An aspartate on one of the target's strands offered a binder both a negative charge and a backbone edge to pair with. The target was ribonuclease P protein component 1 from a Candidatus Woesearchaeota archaeon, possibly just one domain of it, and the binder was a nanobody. All structures and binding effects here were computed, not measured, and could be mistaken.

Target sequence: MVSNKEVLKQELIGLSVKIIEAQNQSLKGLNGKIIDETKHTFVVLVNNNNKTIIKKGCVFQFKIKEKTFNVDGVLLEKRPEERIKIK

Starting nanobody: QVQLVESGGGLVQAGDSLRLSCAASGRTLSLIAMGWFRQALGKEREFVAVIIGSGGETYYTDSVKGRFTISRDNAKNTVYLQMNSLKPEDTAVYYCARALIYTYDELGNVDSYDYWGQGTQVTVSS

Modelled complex:
Amino acid sequence: MVSNKEVLKQELIGLSVKIIEAQNQSLKGLNGKIIDETKHTFVVLVNNNNKTIIKKGCVFQFKIKEKTFNVDGVLLEKRPEERIKIK
Amino acid sequence: QVQLVESGGGLVQAGDSLRLSCAASGRTLSLIAMGWFRQALGKEREFVAVIIGSGGETYYTDSVKGRFTISRDNAKNTVYLQMNSLKPEDTAVYYCARALIYTYDELGNVDSYDYWGQGTQVTVSS
């Protein structure tokens, strides 16, 4: 079973993601594949277009091992190599 | 960085109503999962209610269904617990909690919540 902390340790590049909440309402419902990540952003491939999404201000939905996780982007504001090291 | 401040507790008689408020500070916060827990003297902290998502789905522990209502005002960054038909067994310290990650099957689990308020005492006399 994947715990909430294991989502934070998960490599996110390559995963499908849905934006279920966003301060910028035009982002709500956006669905795509994470292709790159910085400390503050994801790059998400949506219908062959790259979109840069600021993590802060969004809630991201991931499905990992048949469990659905809804994650506030503020928790993902680390460089991916630093996030993976979280115990 | 994130503060939750509960208010609205007090001493009331059985059958009375109280409304608890939980103000959340932090401009970057969404209210994706905000809940109320309570802890009676000598007992473990237990789940009361939660409100999730932009649609405001709510879940309650069985002992409060039909009596308590959780709601929120996103403009004020505040969550409420309306407690009607109070009973002596509702006596507890009530805590507001916020989860930054949630799954639907763990909403009642204390360990799913990342931020907690200091608590507000509710005392219901017979």
């Amino acid at each position: 079973m994947v715990s909430n902390k294991e989502v934070l340790k998960q490599e996110l590049i390559g995963l499908s993601v849905k934006i279920i909440e966003a301060q910028n309402q035009s982002l709500k419902g956006l669905n795509g594949k994470i292709i790159d990540e910085t400390k503050h952003t994801f790059v998400v491939l949506v219908n062959n277009n790259n979109k840069t999404i600021i993590k802060k201000g969004c809630v991201f939905q991931f499905k990992i091992k048949e469990k659905t996780f809804n994650v506030d982007g503020v928790l993902l504001e680390k460089r991916p190599e630093e996030r993976i090291k979280i115990k | 960085q994130v503060q939750l401040v509960e208010s609205g507790g007090g001493l009331v008689q059985a059958g009375d109503s109280l409304r608890l408020s939980c103000a959340a500070s932090g401009r970057t916060l969404s209210l994706i999962a905000m809940g109320w827990f309570r802890q009676a003297l000598g007992k473990e902290r237990e789940f009361v209610a939660v409100i999730i998502g932009s649609g405001g789905e709510t879940y309650y522990t069985d002992s409060v269904k039909g009596r308590f209502t959780i709601s929120r005002d996103n403009a004020k960054n505040t969550v409420y617990l309306q407690m009607n038909s109070l009973k002596p067994e509702d006596t507890a310290v009530y805590y507001c909690a916020r989860a930054l990650i949630y799954t639907y099957d763990e909403l009642g689990n204390v360990d799913s919540y990342d931020y907690w308020g200091q608590g507000t005492q509710v005392t219901v006399s017979s």

Numbering is sequential along each chain rather than by an antibody scheme. In the starting model, the binder's Ser30 and Arg98 engaged that aspartate, Asp72. Of the binder's three binding loops, CDR3 lay along the target's Lys67 to Asp72, with Ile101 against Asn4, Leu8, Val71 and Leu75, while CDR1 and CDR2 reached Val59 and Glu21. Each candidate was made from, and compared with, the current lead, initially this design.

## Candidate 1

The binder received glutamate in place of Gly55 in CDR2, plus phenylalanine in place of Leu100 and threonine in place of Ser112 in CDR3. Gly55 had no stable contact, Ser112 grazed the target's Asn4, and Leu100 paired backbones with Asp72 while resting against it and Leu75. This was probably a better binder, by prediction, and became the current lead.

Glu55 formed a salt bridge with the target's Lys28, and Phe100 kept the leucine's contacts while adding Val74. Thr112 made no lasting contact, and the binder's Asp105 lost its salt bridge to Lys67. The new charge pair or the ring's wider nonpolar coverage may have helped, but neither was tested alone.

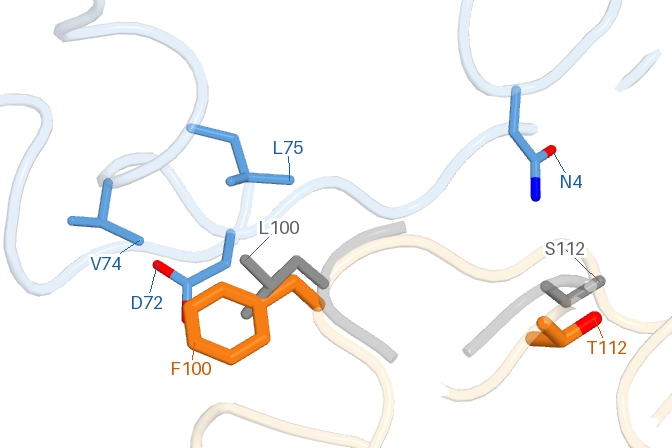
Phenylalanine in place of Leu100 and threonine in place of Ser112, with old side chains gray, new ones orange, and the target's Asn4, Asp72, Val74 and Leu75 blue. Dashes in these pictures mark polar contacts in a single prediction; the text follows the consensus of the predictions, so the two can differ.

## Candidate 2

Leucine went in place of Ser30, a CDR1 residue that now only brushed the target's Glu21. The substitution rendered the binder neither more nor less potent in the prediction and was not kept. Leu30 settled against the target's Cys58 and Val59, so added nonpolar contact did not guarantee a gain.

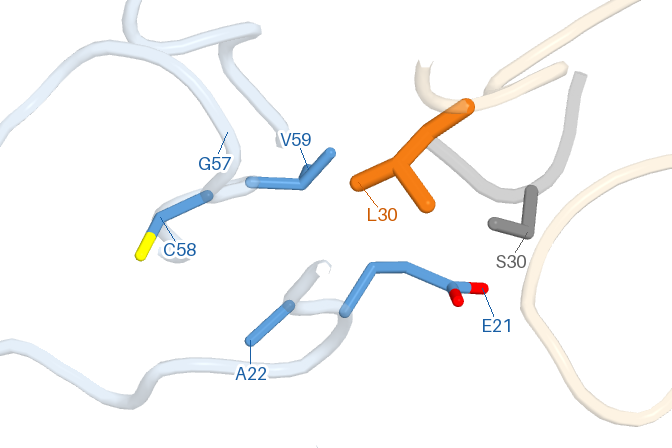
Leucine in place of Ser30 near the target's Glu21, Cys58 and Val59, with the old binder laid onto the new pose.

## Candidate 3

Glutamate was put in place of Tyr102, which lay against the target's Asn70 and shared a backbone hydrogen bond with it. The predicted hold became far looser, and the lead stood. No reliable pose emerged. Backbone pairing needs no particular side chain, so the likely loss was the ring's broad surface, which a flexible, charged group would replace poorly.

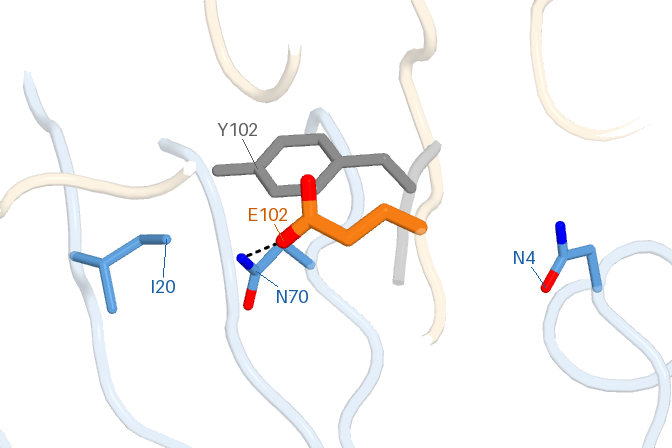
Glutamate in place of Tyr102, with the target's Asn4, Ile20 and Asn70.

## Candidate 4

This candidate carried tyrosine in place of Ser30 and asparagine in place of Asp114. The serine skimmed the target's Glu21, and the CDR3 aspartate had no regular partner. Predicted affinity improved, making this the current lead.

Tyr30 only grazed the target's Gln23, Asn114 found no partner, and the binder's Ile101 shifted from Leu8 to Val7. These contacts did not explain the gain or show which substitution supplied it.

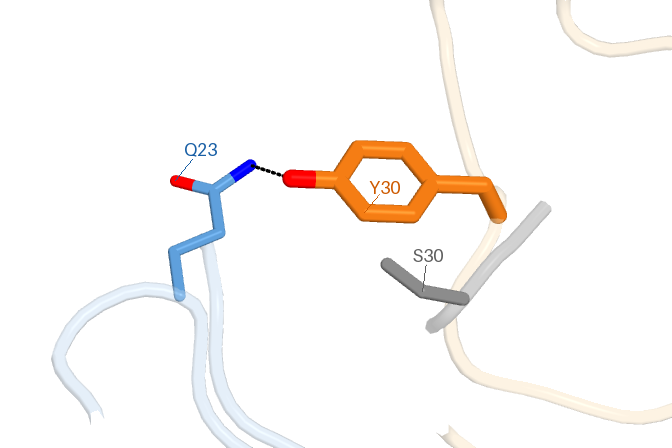
Tyrosine in place of Ser30 near the target's Gln23, with the old binder laid onto the new pose.

## Candidate 5

Next came lysine in place of Tyr104, a CDR3 residue that leaned on the target's Asn70 and hydrogen-bonded to it. The prediction called for reduced binding, so it was set aside. Lys104 held no stable contact, suggesting that its mobile chain could not stand in for a flat ring with a hydroxyl.

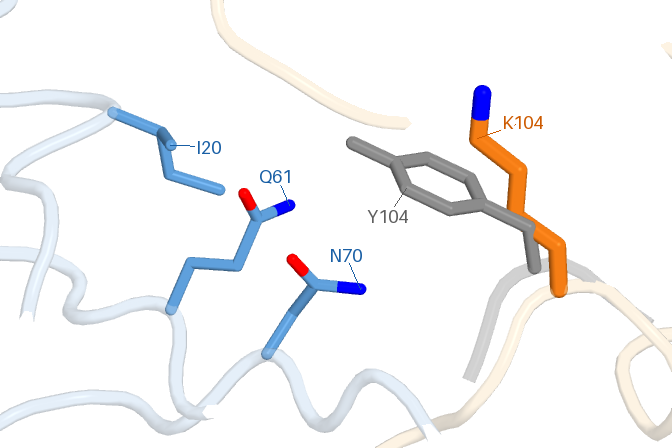
Lysine in place of Tyr104, with the target's Ile20, Gln61 and Asn70.

## Candidate 6

The substitutions were lysine in place of Gly53, tryptophan in place of Phe100 and glutamine in place of Thr103. Gly53 brushed the target's Glu21, Phe100 lay on Asp72 and Leu75, and Thr103 sat against Lys67 and Phe69. The model marked this as probably a far worse binder, and it was dropped. It had no trustworthy pose. Each new side chain was larger, so crowding was plausible, but no single one could be blamed.

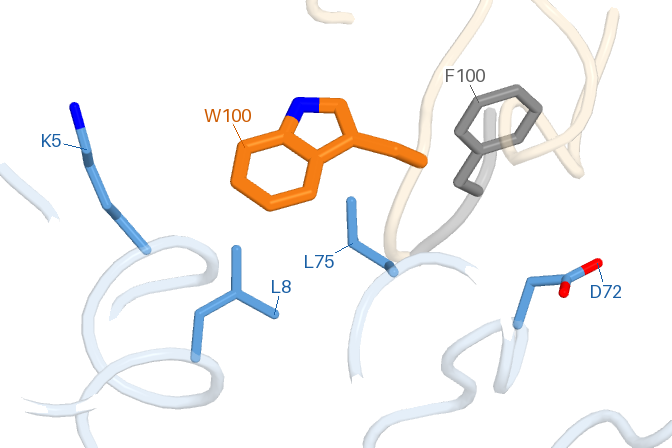
Tryptophan in place of Phe100, with the target's Lys5, Leu8, Asp72 and Leu75.

## Candidate 7

Serine was tried in place of Leu29, a CDR1 residue in slight contact with the target's Asp72. It rendered the binder less potent in the prediction and was not retained. Ser29 had no lasting contact. So small a loss at the interface hinted that the leucine mattered for another reason, perhaps supporting the loop's shape.

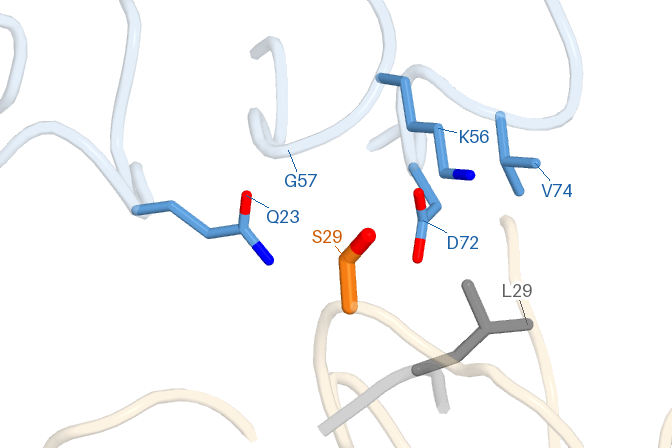
Serine in place of Leu29, with the target's Gln23, Lys56, Gly57, Asp72 and Val74.

## Candidate 8

Asparagine then went in place of the same Leu29, at the fringe of the target's Asp72. The modelled hold was looser, and the leucine stayed. Asn29 merely skimmed the target's Gln23. Since asparagine is nearer leucine's size than serine is, the two results suggested a need for nonpolar character.

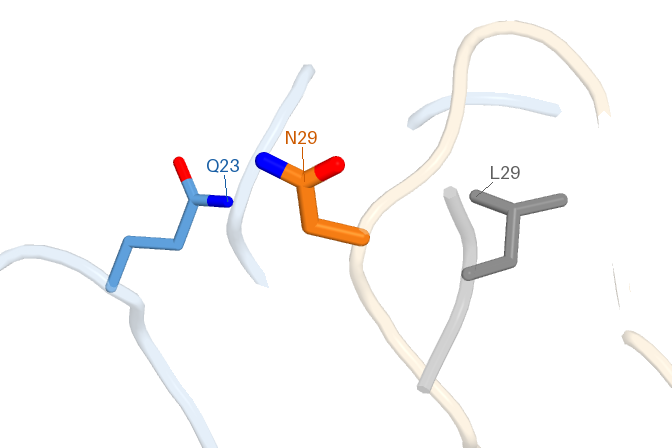
Asparagine in place of Leu29 near the target's Gln23, with the old binder laid onto the new pose.

## Candidate 9

Valine in place of Phe100 was combined with aspartate in place of Thr103. The old residues covered the target's Asp72 and Leu75, and Lys67 and Phe69, respectively. Predicted affinity declined steeply, and neither was kept. The binder could not be placed with confidence. Valine may have been too short to reach Leu75, or aspartate too polar beside Phe69, despite the nearby lysine.

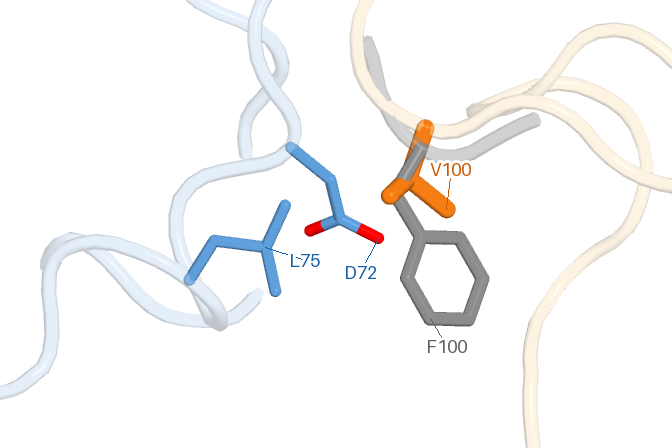
Valine in place of Phe100, with the target's Asp72 and Leu75.

## Candidate 10

Glutamine was placed at position 30, in place of the tyrosine that grazed the target's Gln23. It was expected to reduce binding and was discarded. Gln30 made no stable contact. This isolated the tyrosine's advantage over glutamine and, with leucine no better than serine, hinted that the ring itself was useful.

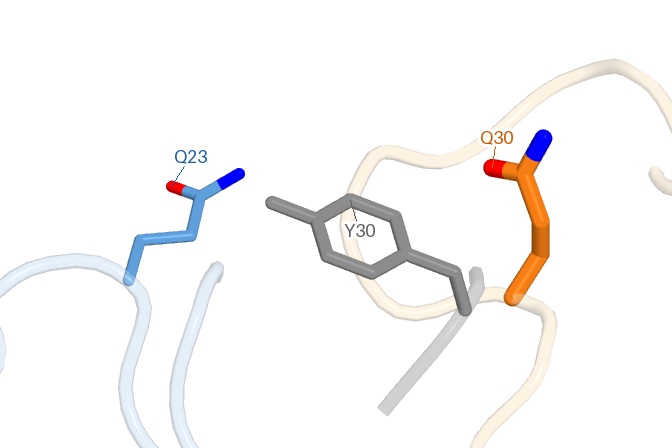
Glutamine in place of Tyr30, with the target's Gln23.

## Candidate 11

Tyrosine went in place of Leu31, a CDR1 residue without a consistent target contact. This was computed to be a worse binder, leaving the lead unchanged. Tyr31 gained no partner, and the binder's Ile101 lost touch with the target's Val7. The larger ring may have nudged the pose, though the contacts gave little explanation.

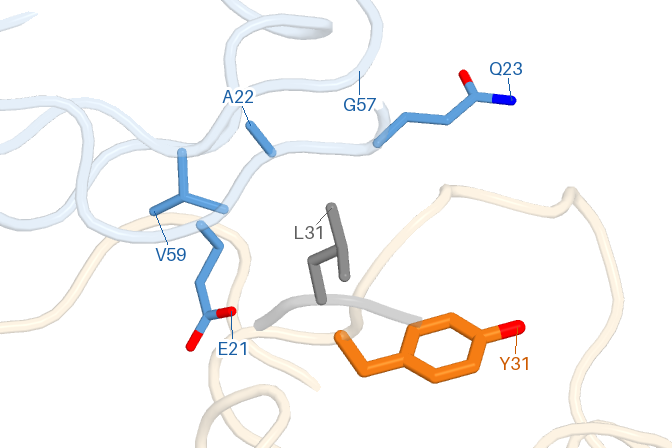
Tyrosine in place of Leu31, with the target's Glu21, Ala22, Gln23, Gly57 and Val59.

## Candidate 12

This candidate had asparagine in place of Ile32, which rested on the target's Val59. The substitution rendered the binder more potent in the prediction, and it became the current lead.

Asn32 hydrogen-bonded to the target's Asp72, a natural match between an amide donor and a carboxylate. Elsewhere in CDR1, Arg27 gained a salt bridge to Asp72, Thr28 hydrogen-bonded to Gln23, and Leu31 took over Val59. One substitution seemed to have reseated the loop, adding polar bonds while keeping the valine covered.

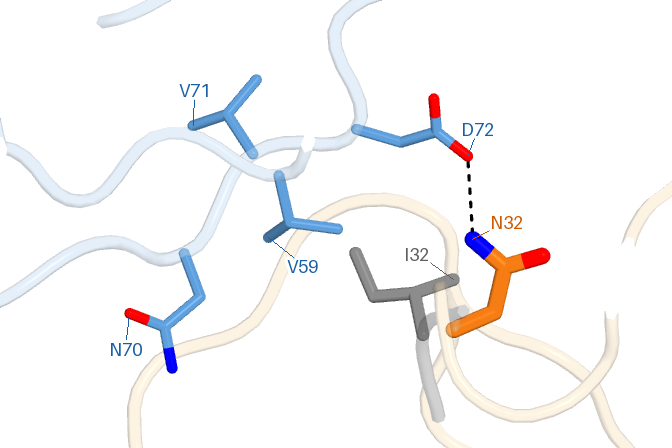
Asparagine in place of Ile32, with the target's Val59, Asn70, Val71 and Asp72.

## Candidate 13

Alanine was put in place of Gly56, which had no regular contact from its place in CDR2. The predicted hold was neither tighter nor looser, so glycine remained. Ala56 also stayed clear of the target, presumably leaving its methyl group little to do.

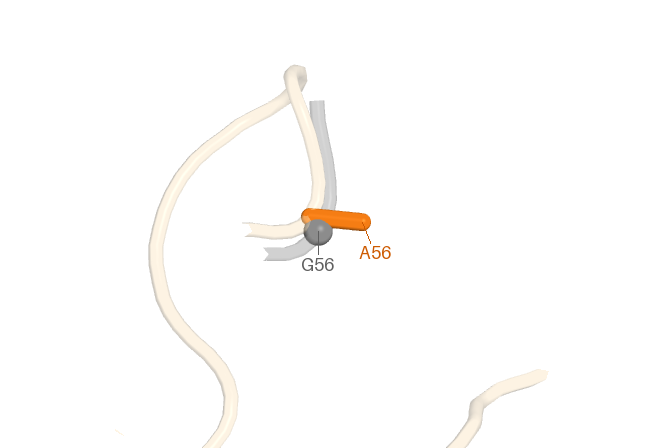
Alanine in place of Gly56, with no target residue close enough to draw.

## Candidate 14

Proline went in place of Ala33, a CDR1 residue with no stable target contact. Predicted affinity did not depart appreciably from the current lead, which was retained. Pro33 made no contact itself, but the binder's Thr28 settled against Gln23, and Tyr30 and Leu31 engaged Ala22. Tyr104 lost its hydrogen bond to the target's Asn70, perhaps cancelling those gains.

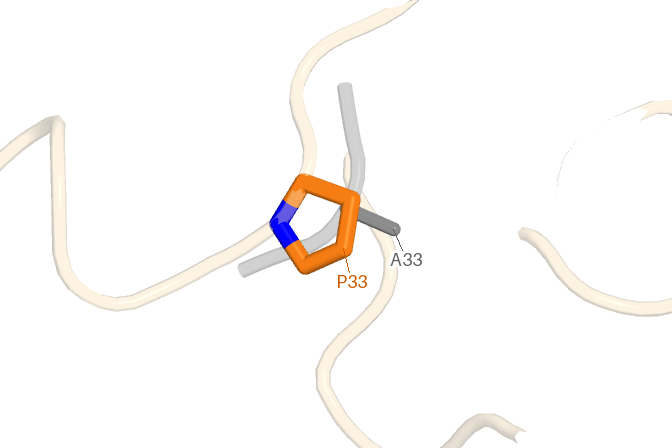
Proline in place of Ala33, with no target residue near enough to show.

## Candidate 15

Proline in place of Ala33 returned, with lysine in place of Asn109 in CDR3. Neither old residue had a lasting target contact. The pair was predicted to do essentially nothing to binding and was not adopted. Neither new residue engaged the target. The Ala22 gains and the Tyr104 loss recurred, and the binder's Glu106 formed a salt bridge with Lys67 to no evident benefit.

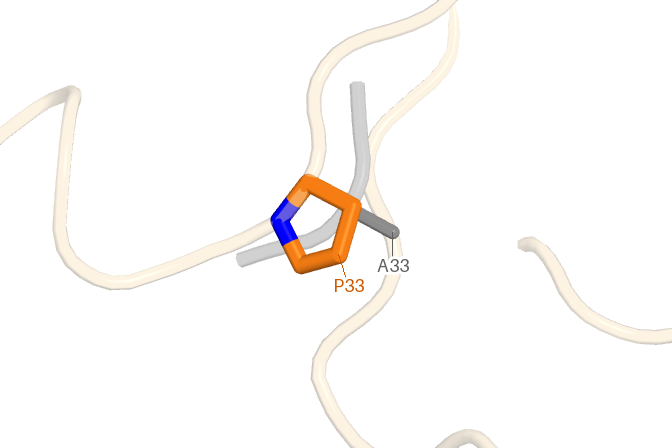
Proline in place of Ala33, again with no target residue close enough to draw.

## Candidate 16

Leucine was tried in place of Tyr102, which now met the target's Asn70 through backbone pairing, a further hydrogen bond and close packing. The model judged this a far worse binder, and tyrosine stayed. No dependable pose was found. With glutamate also disfavored, the position apparently needed more than nonpolar bulk or polarity alone, most likely tyrosine's flat ring and perhaps its hydroxyl.

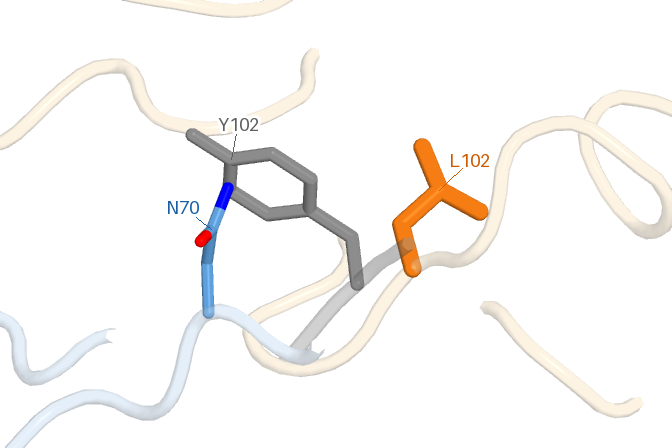
Leucine in place of Tyr102, with the target's Asn70.

## Candidate 17

The binder took arginine in place of Glu57 in CDR2, proline in place of Asp105 and lysine in place of Asn109. Of the old residues, only Asp105 reached the target, brushing Lys67. The set rendered the binder far less potent in the prediction and was dropped.

No new side chain held a contact. The binder's Leu29 moved onto Gln23 and Cys58, and Tyr30 bonded to Glu21, but the contacts gained by Arg27, Thr28 and Leu31 in candidate 12 disappeared. Lys109 had been tolerated earlier, so the charge reversal or the proline's backbone constraint seemed the likelier cause.

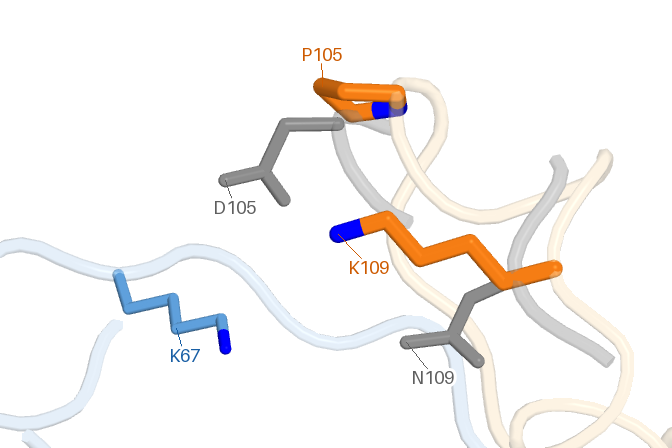
Proline in place of Asp105 and lysine in place of Asn109, with the target's Lys67.

## Candidate 18

Serine in place of Tyr102 came with proline in place of Asp105 and aspartate in place of Glu106. The tyrosine gripped the target's Asn70, while both acidic residues grazed Lys67. The predicted hold was far looser, and the lead stood. No credible pose remained. Losing the tyrosine could have sufficed, judging by its earlier replacements, though the other substitutions may have contributed.

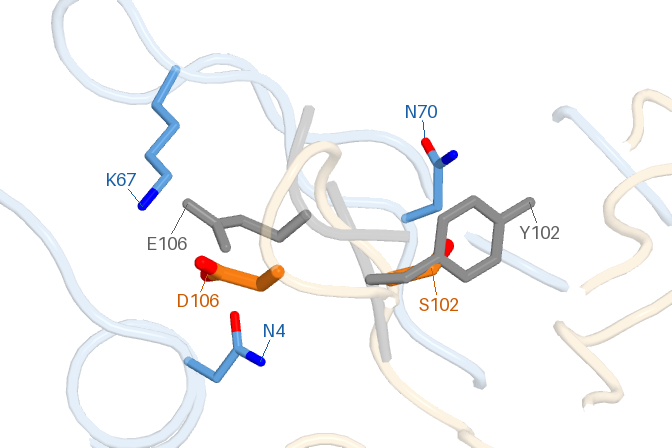
Serine in place of Tyr102 and aspartate in place of Glu106, with the target's Asn4, Lys67 and Asn70.

## The overall best design

Candidate 12 finished as the best, carrying Tyr30, Asn32, Glu55, Phe100, Thr112 and Asn114. It was predicted to bind far better than the start, with moderate confidence in its modelled interface.

Final nanobody: QVQLVESGGGLVQAGDSLRLSCAASGRTLYLNAMGWFRQALGKEREFVAVIIGSEGETYYTDSVKGRFTISRDNAKNTVYLQMNSLKPEDTAVYYCARAFIYTYDELGNVDTYNYWGQGTQVTVSS

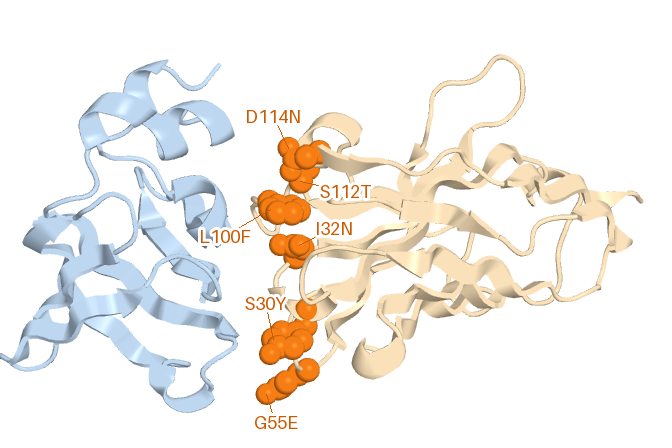
The final complex, with the target pale blue, the binder pale orange and side chains that differ from the start as orange spheres.

## What the predictions favored

The core was CDR3 pairing its backbone with the target's Asn70 and Asp72. The predictions favored tyrosines at binder positions 102 and 104, both against Asn70. The best design also had nonpolar side chains at 100 and 101, with phenylalanine on Val74 and Leu75 and isoleucine among Asn4, Leu8, Val71 and Leu75, and a compact Thr103 against Lys67 and Phe69.

In CDR1, the predictions favored asparagine at 32, bonding to Asp72 alongside Arg27, although that arginine also lay near the like-charged Lys56. They preferred leucine at 29, tyrosine at 30, which finally rested on Glu21, and leucine at 31 over Val59. In CDR2, Ser54 hydrogen-bonded to Glu21 and Lys28, while the earlier Glu55 salt bridge was absent from the final interface.

The predictions argued most clearly against replacing Tyr102, and also against lysine at 104, polar residues at 29, glutamine at 30 and tyrosine at 31. Combinations that altered both 100 and 103, or put proline at 105, fared very poorly, though their individual effects remained unresolved.